# Minibinder mutations against an HPt domain-containing protein

The target was an HPt domain-containing protein from Sphingomonadales.

Target sequence: MLHQQSDLVDLTELARARAELGAAYLRILSYFKEDGVKSIHEIEEAMRTRNATALVRPAHTLKGESAQFCAHRLSALAETIEMTARRCVEMHETPDELIETVVALRPCFSETIALLDRDANPLAARRPGGFGRRVGAPQASFGRAG

Starting minibinder sequence: MEIRLTEEEREELEELAFKIYRFAVSRGEYDPLIADAVFLALKFAGGGATEERLEELRELLEEILENGDEELRDMARDILRLLERIERR

The two are predicted to dock like this:
């Protein structure tokens, strides 16, 4: 079954949080993006070195920050990584069973960020030809006789 | 039950909240207590200032005082002092 955008981020819940945060929302969103890039890099590195201990903190961070942005699918992936990593630590096992979950993480994060960016900056998404056109379109000619 | 903040109070609270958040994250650890306190402080500053949120924020900051290291405790005290000034007026 295909997952819908509402399963990725609860936009209704997010809109309430955005309204309450006001001007601070864009600033905390930019921090989420920075932190998410770091967390995913650390998770991927921990998997490459098969170090279950190194998975716990970045997965915990990603879970919590994703939940703050109502990004429930990303938060659920991060929670799976954290819980399984803690078990691997307790059982003295490498985290090999998480390979598929970790592989899914970056695509989910990229989709999440794209949705949050569109939600936060609807006027920026209206740029003439910039975002609605791809490599085959001669958008450089909008204000030029190009 | 709503509390009105001055522009200066709003700005100071936002800067203190972001300062503690970036400090905590820059140390390589996410702490949900810090994050909850920061997000509540930002909501409080952004126009959702109520007596209920003030008490909730105070409780979270007091937990940071009990459990945080010296730098985190100092930053939590700065926020608490600002909240006390807001309450007194």
């Amino acid at each position: 079954m295909l997952h819908q955008q509402s399963d990725l981020v609860d936009l209704t819940e997010l809109a309430r949080a955005r309204a309450e945060l006001g001007a601070a929302y864009l600033r905390i969103l930019s921090y989420f993006k920075e932190d998410g890039v770091k967390s995913i890099h650390e998770i991927e590195e921990a998997m490459r070195t098969r170090n279950a201990t190194a998975l716990v903190r970045p997965a915990h961070t990603l879970k919590g920050e994703s939940a703050q942005f109502c990004a429930h699918r990303l938060s659920a992936l991060a929670e799976t990584i954290e819980m399984t990593a803690r078990r691997c630590v307790e059982m003295h096992e490498t985290p090999d069973e998480l390979i598929e979950t970790v592989v899914a993480l970056r695509p989910c994060f990229s989709e999440t960020i794209a949705l949050l960016d569109r939600d936060a900056n609807p006027l920026a998404a209206r740029r003439p030809g910039g975002f609605g056109r791809r490599v085959g379109a001669p958008q450089a000619s909008f204000g030029r006789a190009g | 039950m709503e509390i009105r903040l001055t522009e200066e109070e709003r700005e100071e609270l936002e800067e203190l909240a972001f300062k503690i958040y970036r400090f905590a994250v820059s140390r390589g650890e996410y702490d949900p207590l810090i994050a909850d306190a920061v997000f509540l402080a930002l909501k409080f500053a952004g126009g959702g200032a109520t007596e209920e949120r003030l008490e909730e924020l105070r409780e979270l900051l007091e937990e940071i005082l009990e459990n945080g290291d010296e730098e985190l405790r100092d930053m939590a005290r700065d926020i608490l002092r600002l909240l006390e000034r807001i309450e007194r007026r």

All structures and binding effects described here were computed, and none was measured.

## Round 1: F18L, A35R

The F18L/A35R variant, set against the starting design, was predicted to be a far stronger binder. On binder helix 1, F18 had lain against target A24, R27, I28 and Y31, and the smaller leucine kept only R27 and Y31. On helix 2, arginine reached target Q68, where alanine had made no lasting contact. Elsewhere, binder D31 gained a hydrogen bond to target H60, binder Y21 settled against target E65, and binder V25 replaced Y30 against target T61.

The longer side chain at position 35 may have helped seat the binder, although neither mutation was tested alone. Both were carried forward.

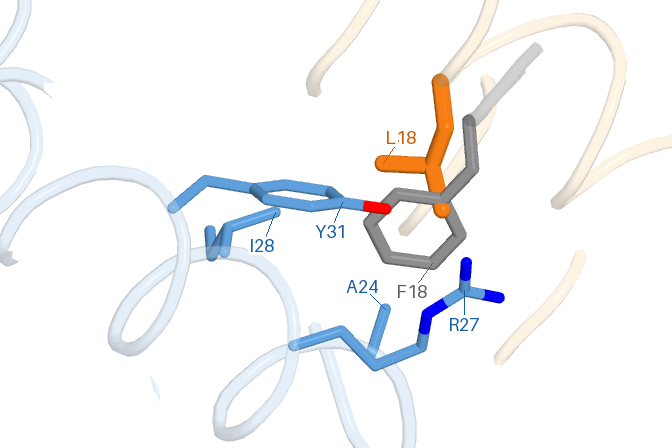
Binder F18L beside target A24, R27, I28 and Y31, with the old side chain gray, the new one orange and target residues blue. Dashes in these pictures mark polar contacts in a single prediction; a bond that most other predictions lack is treated as absent in the text.

## Round 2: S26R, R35Q

Predicted affinity following S26R and R35Q turned out far lower than for the best design so far. Binder S26, on helix 1, had grazed target R57, while its replacement found no steady partner. Glutamine at 35 only brushed target Q68. The three contacts gained elsewhere in round 1 disappeared, though others formed with target I28, E34 and Q68. This was consistent with R35 supporting the wider interface, and both mutations were dropped.

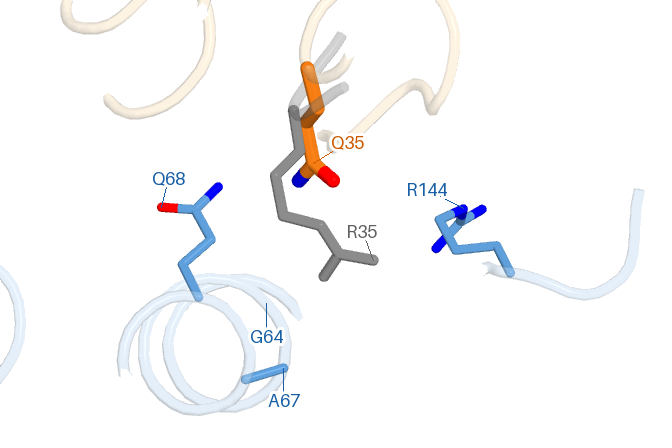
Binder R35Q with target G64, A67 and Q68.

## Round 3: E14T, R27E, G47N

Between E14T/R27E/G47N and the best design so far, the predicted binding advantage went to the existing design. On helix 1, threonine gave up the contact of binder E14 with target A24. Binder position 27 kept its hydrogen bond to target R57, as a backbone bond can despite a charge reversal. Binder N47, in a loop, bonded to the backbone of target E20, but binder R53 lost its salt bridge to that residue and binder V25 left target T61.

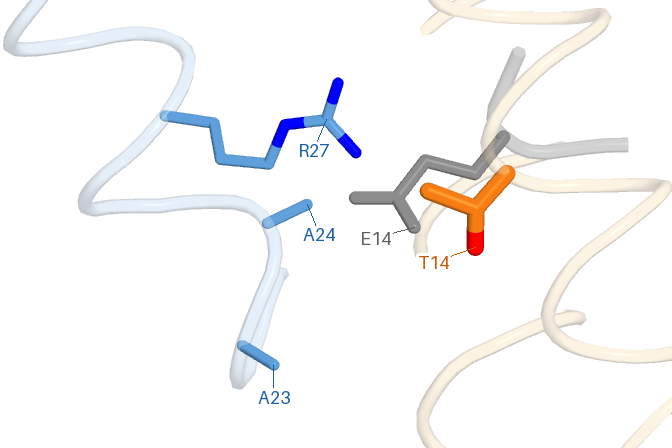
Binder E14T near target A23, A24 and R27.

## Round 4: Y21F, D31R, K43R

Y21F, D31R and K43R were predicted to render the binder far less potent at binding, and the variant could not be placed reliably on the target. Phenylalanine lacked the hydroxyl that binder Y21 could offer target E65. Arginine reversed the charge of binder D31, the loop partner of target H60, and enlarged binder position 43, where lysine had formed a salt bridge with target E20. Any of these could have mattered, and none was kept.

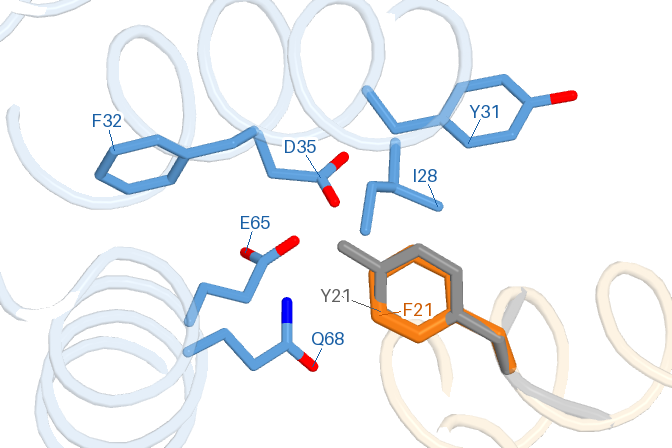
Binder Y21F laid onto the earlier design's pose, near target I28, Y31 and E65.

## Round 5: L18E, R22E, G46A

Modelling L18E, R22E and G46A suggested far poorer binding, with no dependable bound structure. Binder L18 had rested on target R27 and Y31, while binder R22 had lain against Y31 and paired with target D35. The glutamates plausibly put charge on a nonpolar patch and repelled D35. Binder G46, on helix 2, had only skimmed target L21.

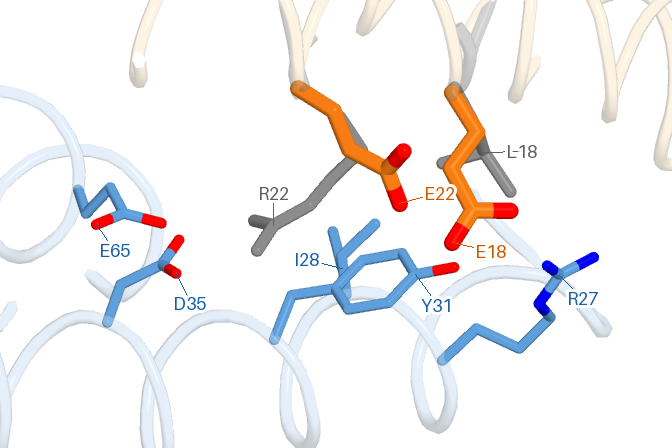
Binder L18E and R22E overlaid on the earlier pose, with target R27, I28, Y31 and D35.

## Round 6: L18D, S26W

The L18D/S26W variant, set against the best design so far, was computed to be a far weaker binder, and its position on the target was uncertain. A short, charged aspartate was probably a poor substitute for leucine against the ring of target Y31. The bulky tryptophan, replacing a serine at the edge of target R57, may also have contributed.

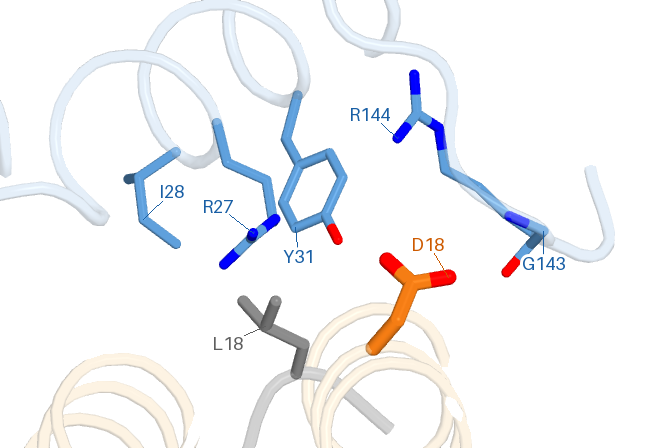
Binder L18D with target R27, I28 and Y31.

## Round 7: E15Q, L42I

Computed affinity following E15Q and L42I turned out lower. Neutral glutamine on helix 1 lost the salt bridge from binder E15 to target R27. On helix 2, isoleucine kept the contact with target L21 and added I28, while binder F39 lost its hold on I28. Binder Y21 gained a hydrogen bond to target Q68, but binder R53 parted from target E20. The losses apparently outweighed the gains.

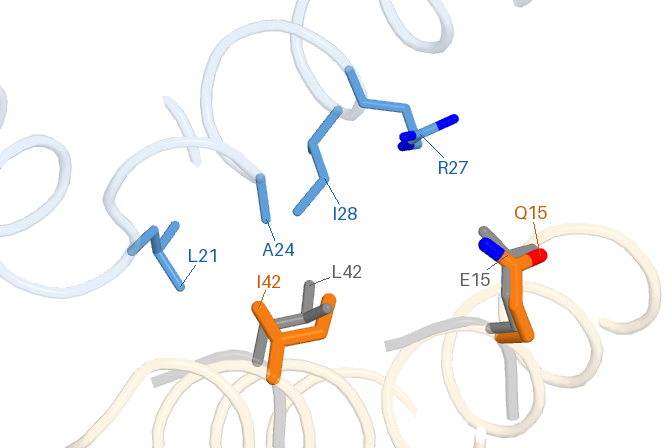
Binder L42I and E15Q with target L21, A24, R27 and I28.

## Round 8: R22Y, F39I, K43V

For R22Y/F39I/K43V versus the best design so far, predicted binding favored the existing design by a wide margin. No trustworthy complex emerged. On helix 2, binder F39 had covered target L21, I28 and Q68, and binder K43 had reached target E20 and L21, so the shorter, branched replacements may have fallen short. The variant also lacked the charges that had paired with target D35 and E20.

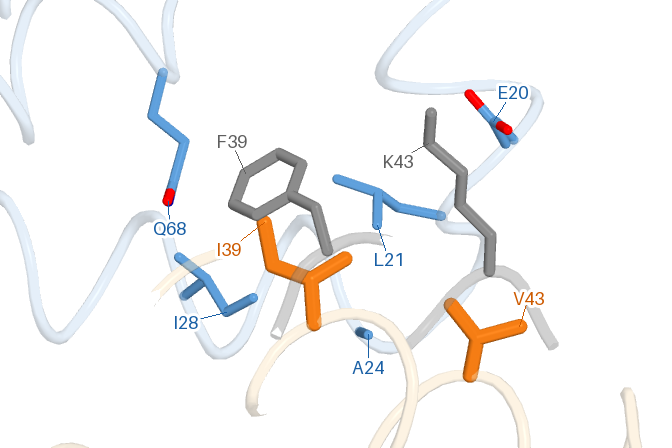
Binder F39I and K43V near target E20, L21, I28 and Q68.

## Round 9: R10Q, L18V, R35V

R10Q, L18V and R35V were expected to leave the binder far less able to bind, and its placement was unresolved. Binder R10, on helix 1, had no regular target partner, which made the valines the likelier causes. Valine is short and a poor helix former, and may have reached neither target Y31 from position 18 nor target Q68 from position 35.

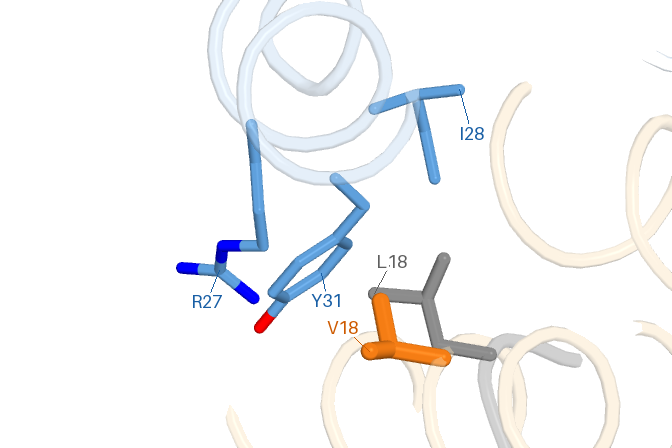
Binder L18V beside target R27, I28 and Y31.

## Round 10: Y21L, E29S, K43A

Calculations on Y21L, E29S and K43A pointed to far poorer binding and gave no reliable arrangement of the two chains. Leucine lacked the ring and hydroxyl with which binder Y21 had engaged target I28, Y31 and E65. Alanine at 43 could not form a salt bridge with target E20. Binder loop residue E29 had made only glancing contact with target H60, so it seemed a less likely cause.

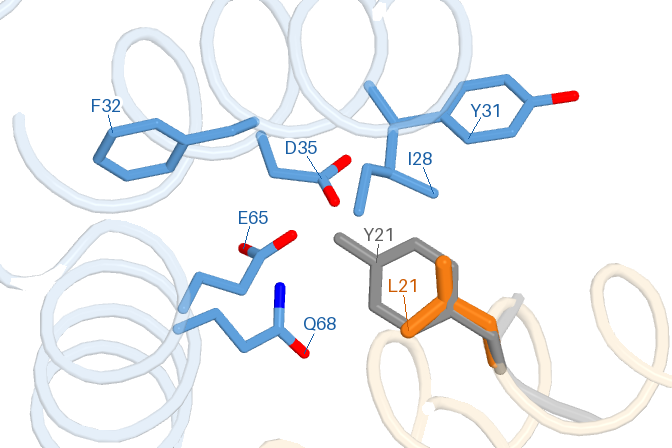
Binder Y21L superimposed on the earlier pose, with target I28, Y31 and E65.

## Round 11: Y21S, D31E

The Y21S/D31E variant was modelled as a far weaker binder than the best design so far, with no clear binding position. Serine retained a hydroxyl but had neither tyrosine's reach toward target E65 nor its ring for target I28 and Y31. Glutamate preserved the charge at binder position 31, though its extra length may have disturbed the hydrogen bond to target H60.

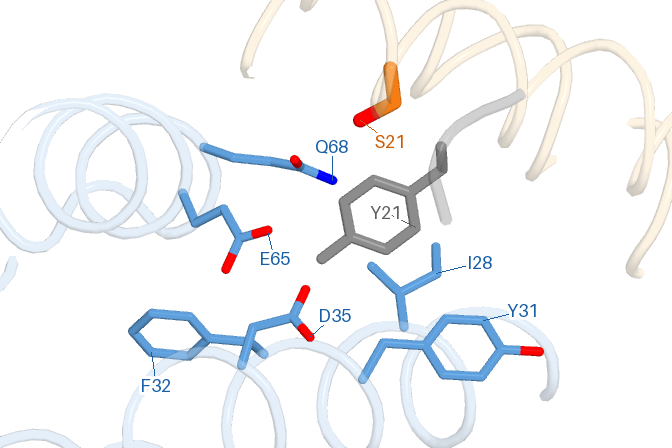
Binder Y21S among target I28, Y31, F32 and E65.

## Round 12: L33D, R53F, L54M

Predicted affinity following L33D, R53F and L54M turned out about unchanged. Binder positions 33, on helix 2, and 54, on helix 3, had no sustained target contact before or after. R53F removed a salt bridge from helix 3 to target E20, suggesting that this pairing was dispensable here. The round 1 design remained the best so far.

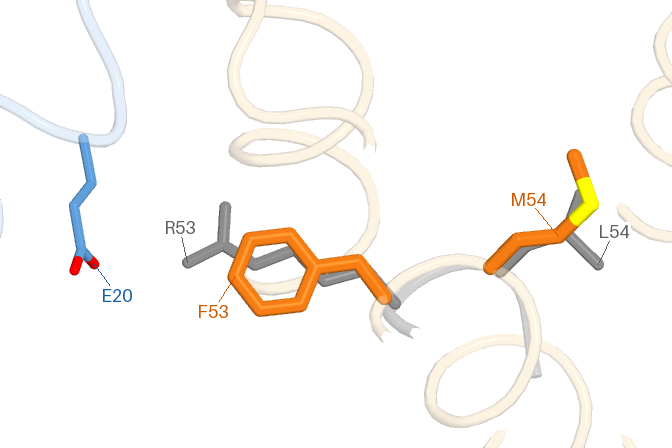
Binder R53F and L54M with target E20.

## Round 13: R10Y, R27G, Y30F

Comparing R10Y/R27G/Y30F with the best design so far gave the existing design a large predicted binding advantage. The variant's bound geometry was uncertain. Binder loop residue Y30 had leaned on target E65 and Q68 and hydrogen-bonded to Q68, which a phenylalanine side chain could not do. Glycine at binder position 27 may have loosened the backbone that bonded to target R57. Position 10 had made no steady contact.

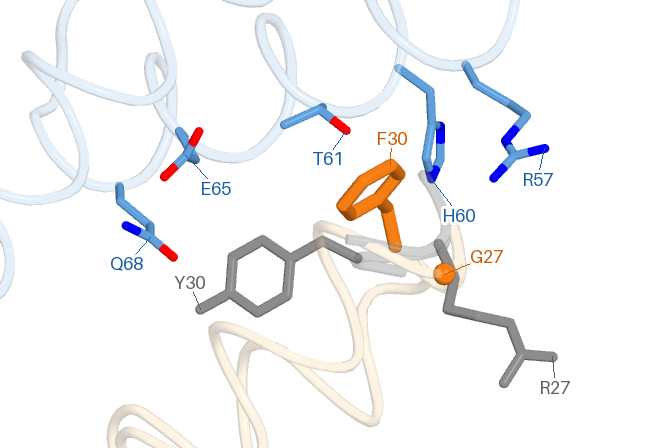
Binder Y30F and R27G laid onto the earlier pose, near target R57, E65 and Q68.

## Round 14: E14V, R22M, D31L

E14V, R22M and D31L were computed to make the binder far less potent at binding, and no convincing complex was found. Three charged side chains became nonpolar. This ruled out the salt bridge from binder position 22 to target D35 and a side-chain hydrogen bond from position 31 to target H60, either of which might explain the drop. Binder E14 had rested against target A24.

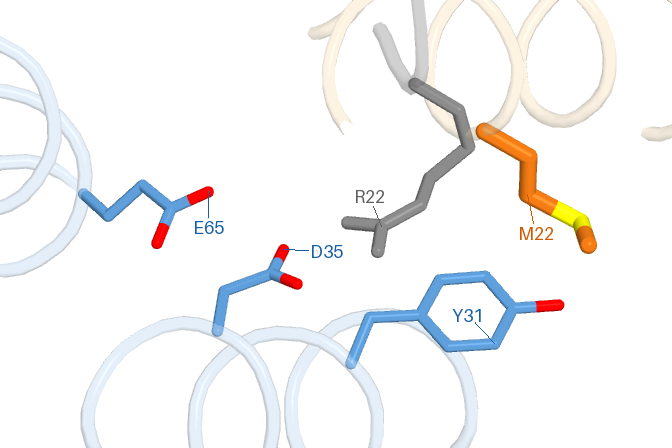
Binder R22M with target Y31, D35 and E65.

## Round 15: E15Y, L18D, R22Y

Modelling E15Y, L18D and R22Y suggested far poorer binding, without a settled placement on the target. The tyrosines removed the helix 1 charges that had paired with target R27 and D35. Between them, aspartate replaced the leucine that had met target Y31. The helix probably lost both charge pairing and nonpolar packing.

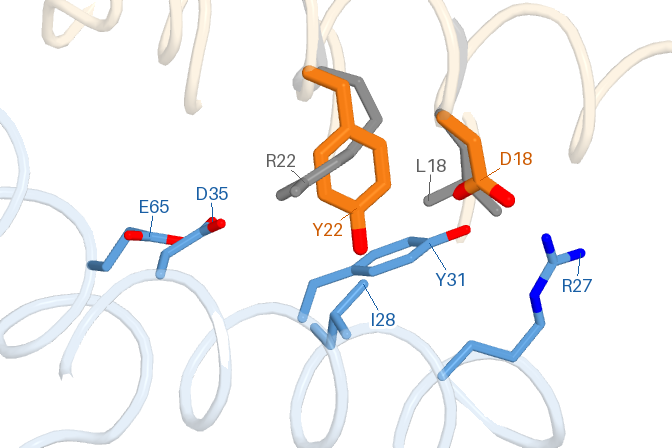
Binder L18D and R22Y overlaid on the earlier pose, with target R27, Y31 and D35.

## Round 16: E14T, L18F, F39M

The E14T/L18F/F39M variant, set against the best design so far, was predicted to be a far stronger binder. The restored binder F18 spanned target A24, R27, I28 and Y31, where leucine had met only R27 and Y31. Flexible methionine at 39 kept target L21 and Q68 but released I28. Binder T14 left target A24 and just brushed R27, and binder V25 lost target T61.

F18 thus covered the nonpolar residues that positions 14 and 39 gave up, perhaps making a better fit with R35 now present. No single mutation could be credited, and all three were carried forward.

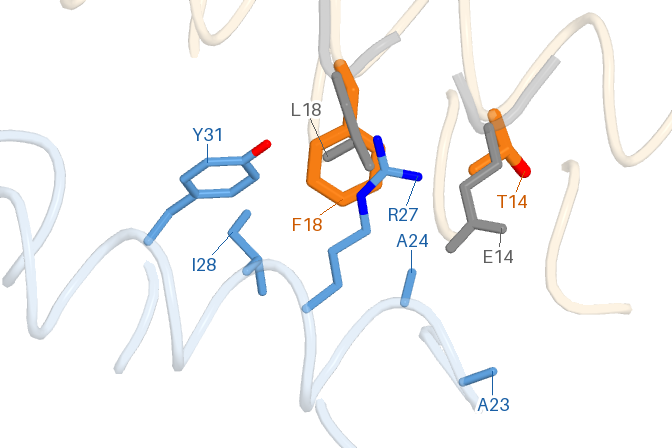
Binder L18F and E14T with target A24, R27, I28 and Y31.

## Round 17: Y21K, Y30W

Modelled affinity following Y21K and Y30W turned out far lower than for the round 16 design. Binder K21 kept target Y31 and formed a salt bridge with E65, but lost I28. Binder W30 stayed on target G64 and E65 while losing both packing and hydrogen bonding with Q68. Binder M39 and L42 picked up target I28, L42 left target L21, and binder V25 met target D35. These new contacts apparently could not replace the two tyrosines.

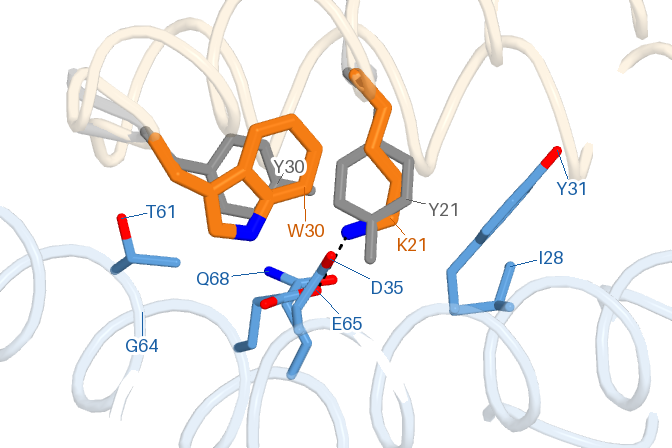
Binder Y30W and Y21K near target I28, Y31, G64, E65 and Q68.

## Round 18: R35G, G47N, R53F

Between R35G/G47N/R53F and the best design so far, predicted binding heavily favored the existing design. Glycine erased the contacts of binder R35 with target G64 and Q68 and may have weakened helix 2. Binder N47 bonded to the backbone of target E20, while F53 gave up the salt bridge to it. Packing of binder Y21 on target E65 and binder K43 on target L21 also vanished. Since R53F had been tolerated in round 12, R35G seemed the likeliest cause, although G47N could not be excluded.

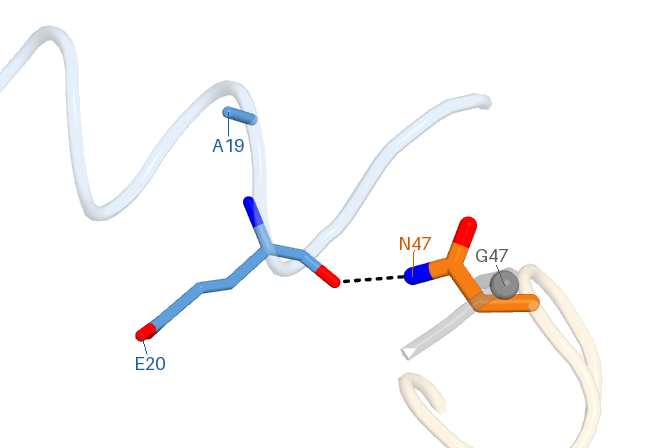
Binder G47N beside target A19 and E20.

## Round 19: E7D, T14S, L42I

E7D, T14S and L42I were predicted to render the binder far less potent at binding. It shifted on the target, so that binder position 42 met target I99 instead of L21, and position 14 grazed target R48 instead of R27. Binder Y21 lost its packing on target I28 and E65, and binder D31 its bond to target H60. Position 7, on helix 1, had no stable contact either way. The contacts did not explain why such conservative mutations moved the binder.

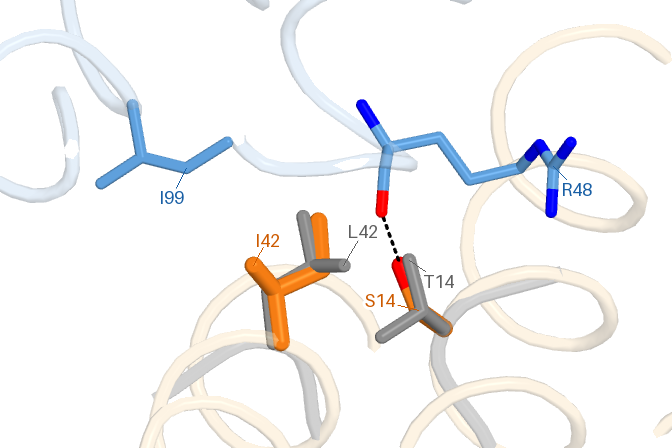
Binder L42I and T14S near target R48 and I99, with the old binder laid onto the new pose.

## Final design and what the predictions favored

The round 16 design was the best overall and was predicted to bind far better than the start. It carried E14T, A35R and F39M, with F18 restored.

Final sequence: MEIRLTEEEREELTELAFKIYRFAVSRGEYDPLIRDAVMLALKFAGGGATEERLEELRELLEEILENGDEELRDMARDILRLLERIERR

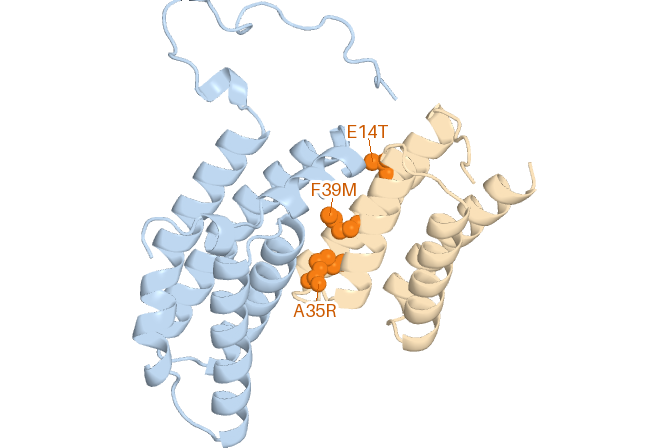
The final complex, with the target pale blue, the binder pale orange and side chains that differ from the start as orange spheres.

Because mutations always came in groups, preferences at single positions were inferred. On binder helix 1, the predictions favored aromatic F18 and Y21 over target I28 and Y31, with Y21 also hydrogen-bonding to target E65. Complementary charges flanked them: binder E15 for target R27, and binder R22 for target D35.

In the binder's loop, they favored Y30 and D31 as hydrogen-bond partners for target Q68 and H60. Helix 2 did best with long side chains: R35 against target G64 and Q68, nonpolar M39 and L42 against target L21, and positive K43 beside target E20. The salt bridge from binder R53 appeared optional.

The predictions disfavored variants with acidic residues at binder position 18, replacements for Y21, Y30 or D31, shorter side chains at 35, isoleucine at 39 or 42, or loss of the charges at 15, 22 and 43.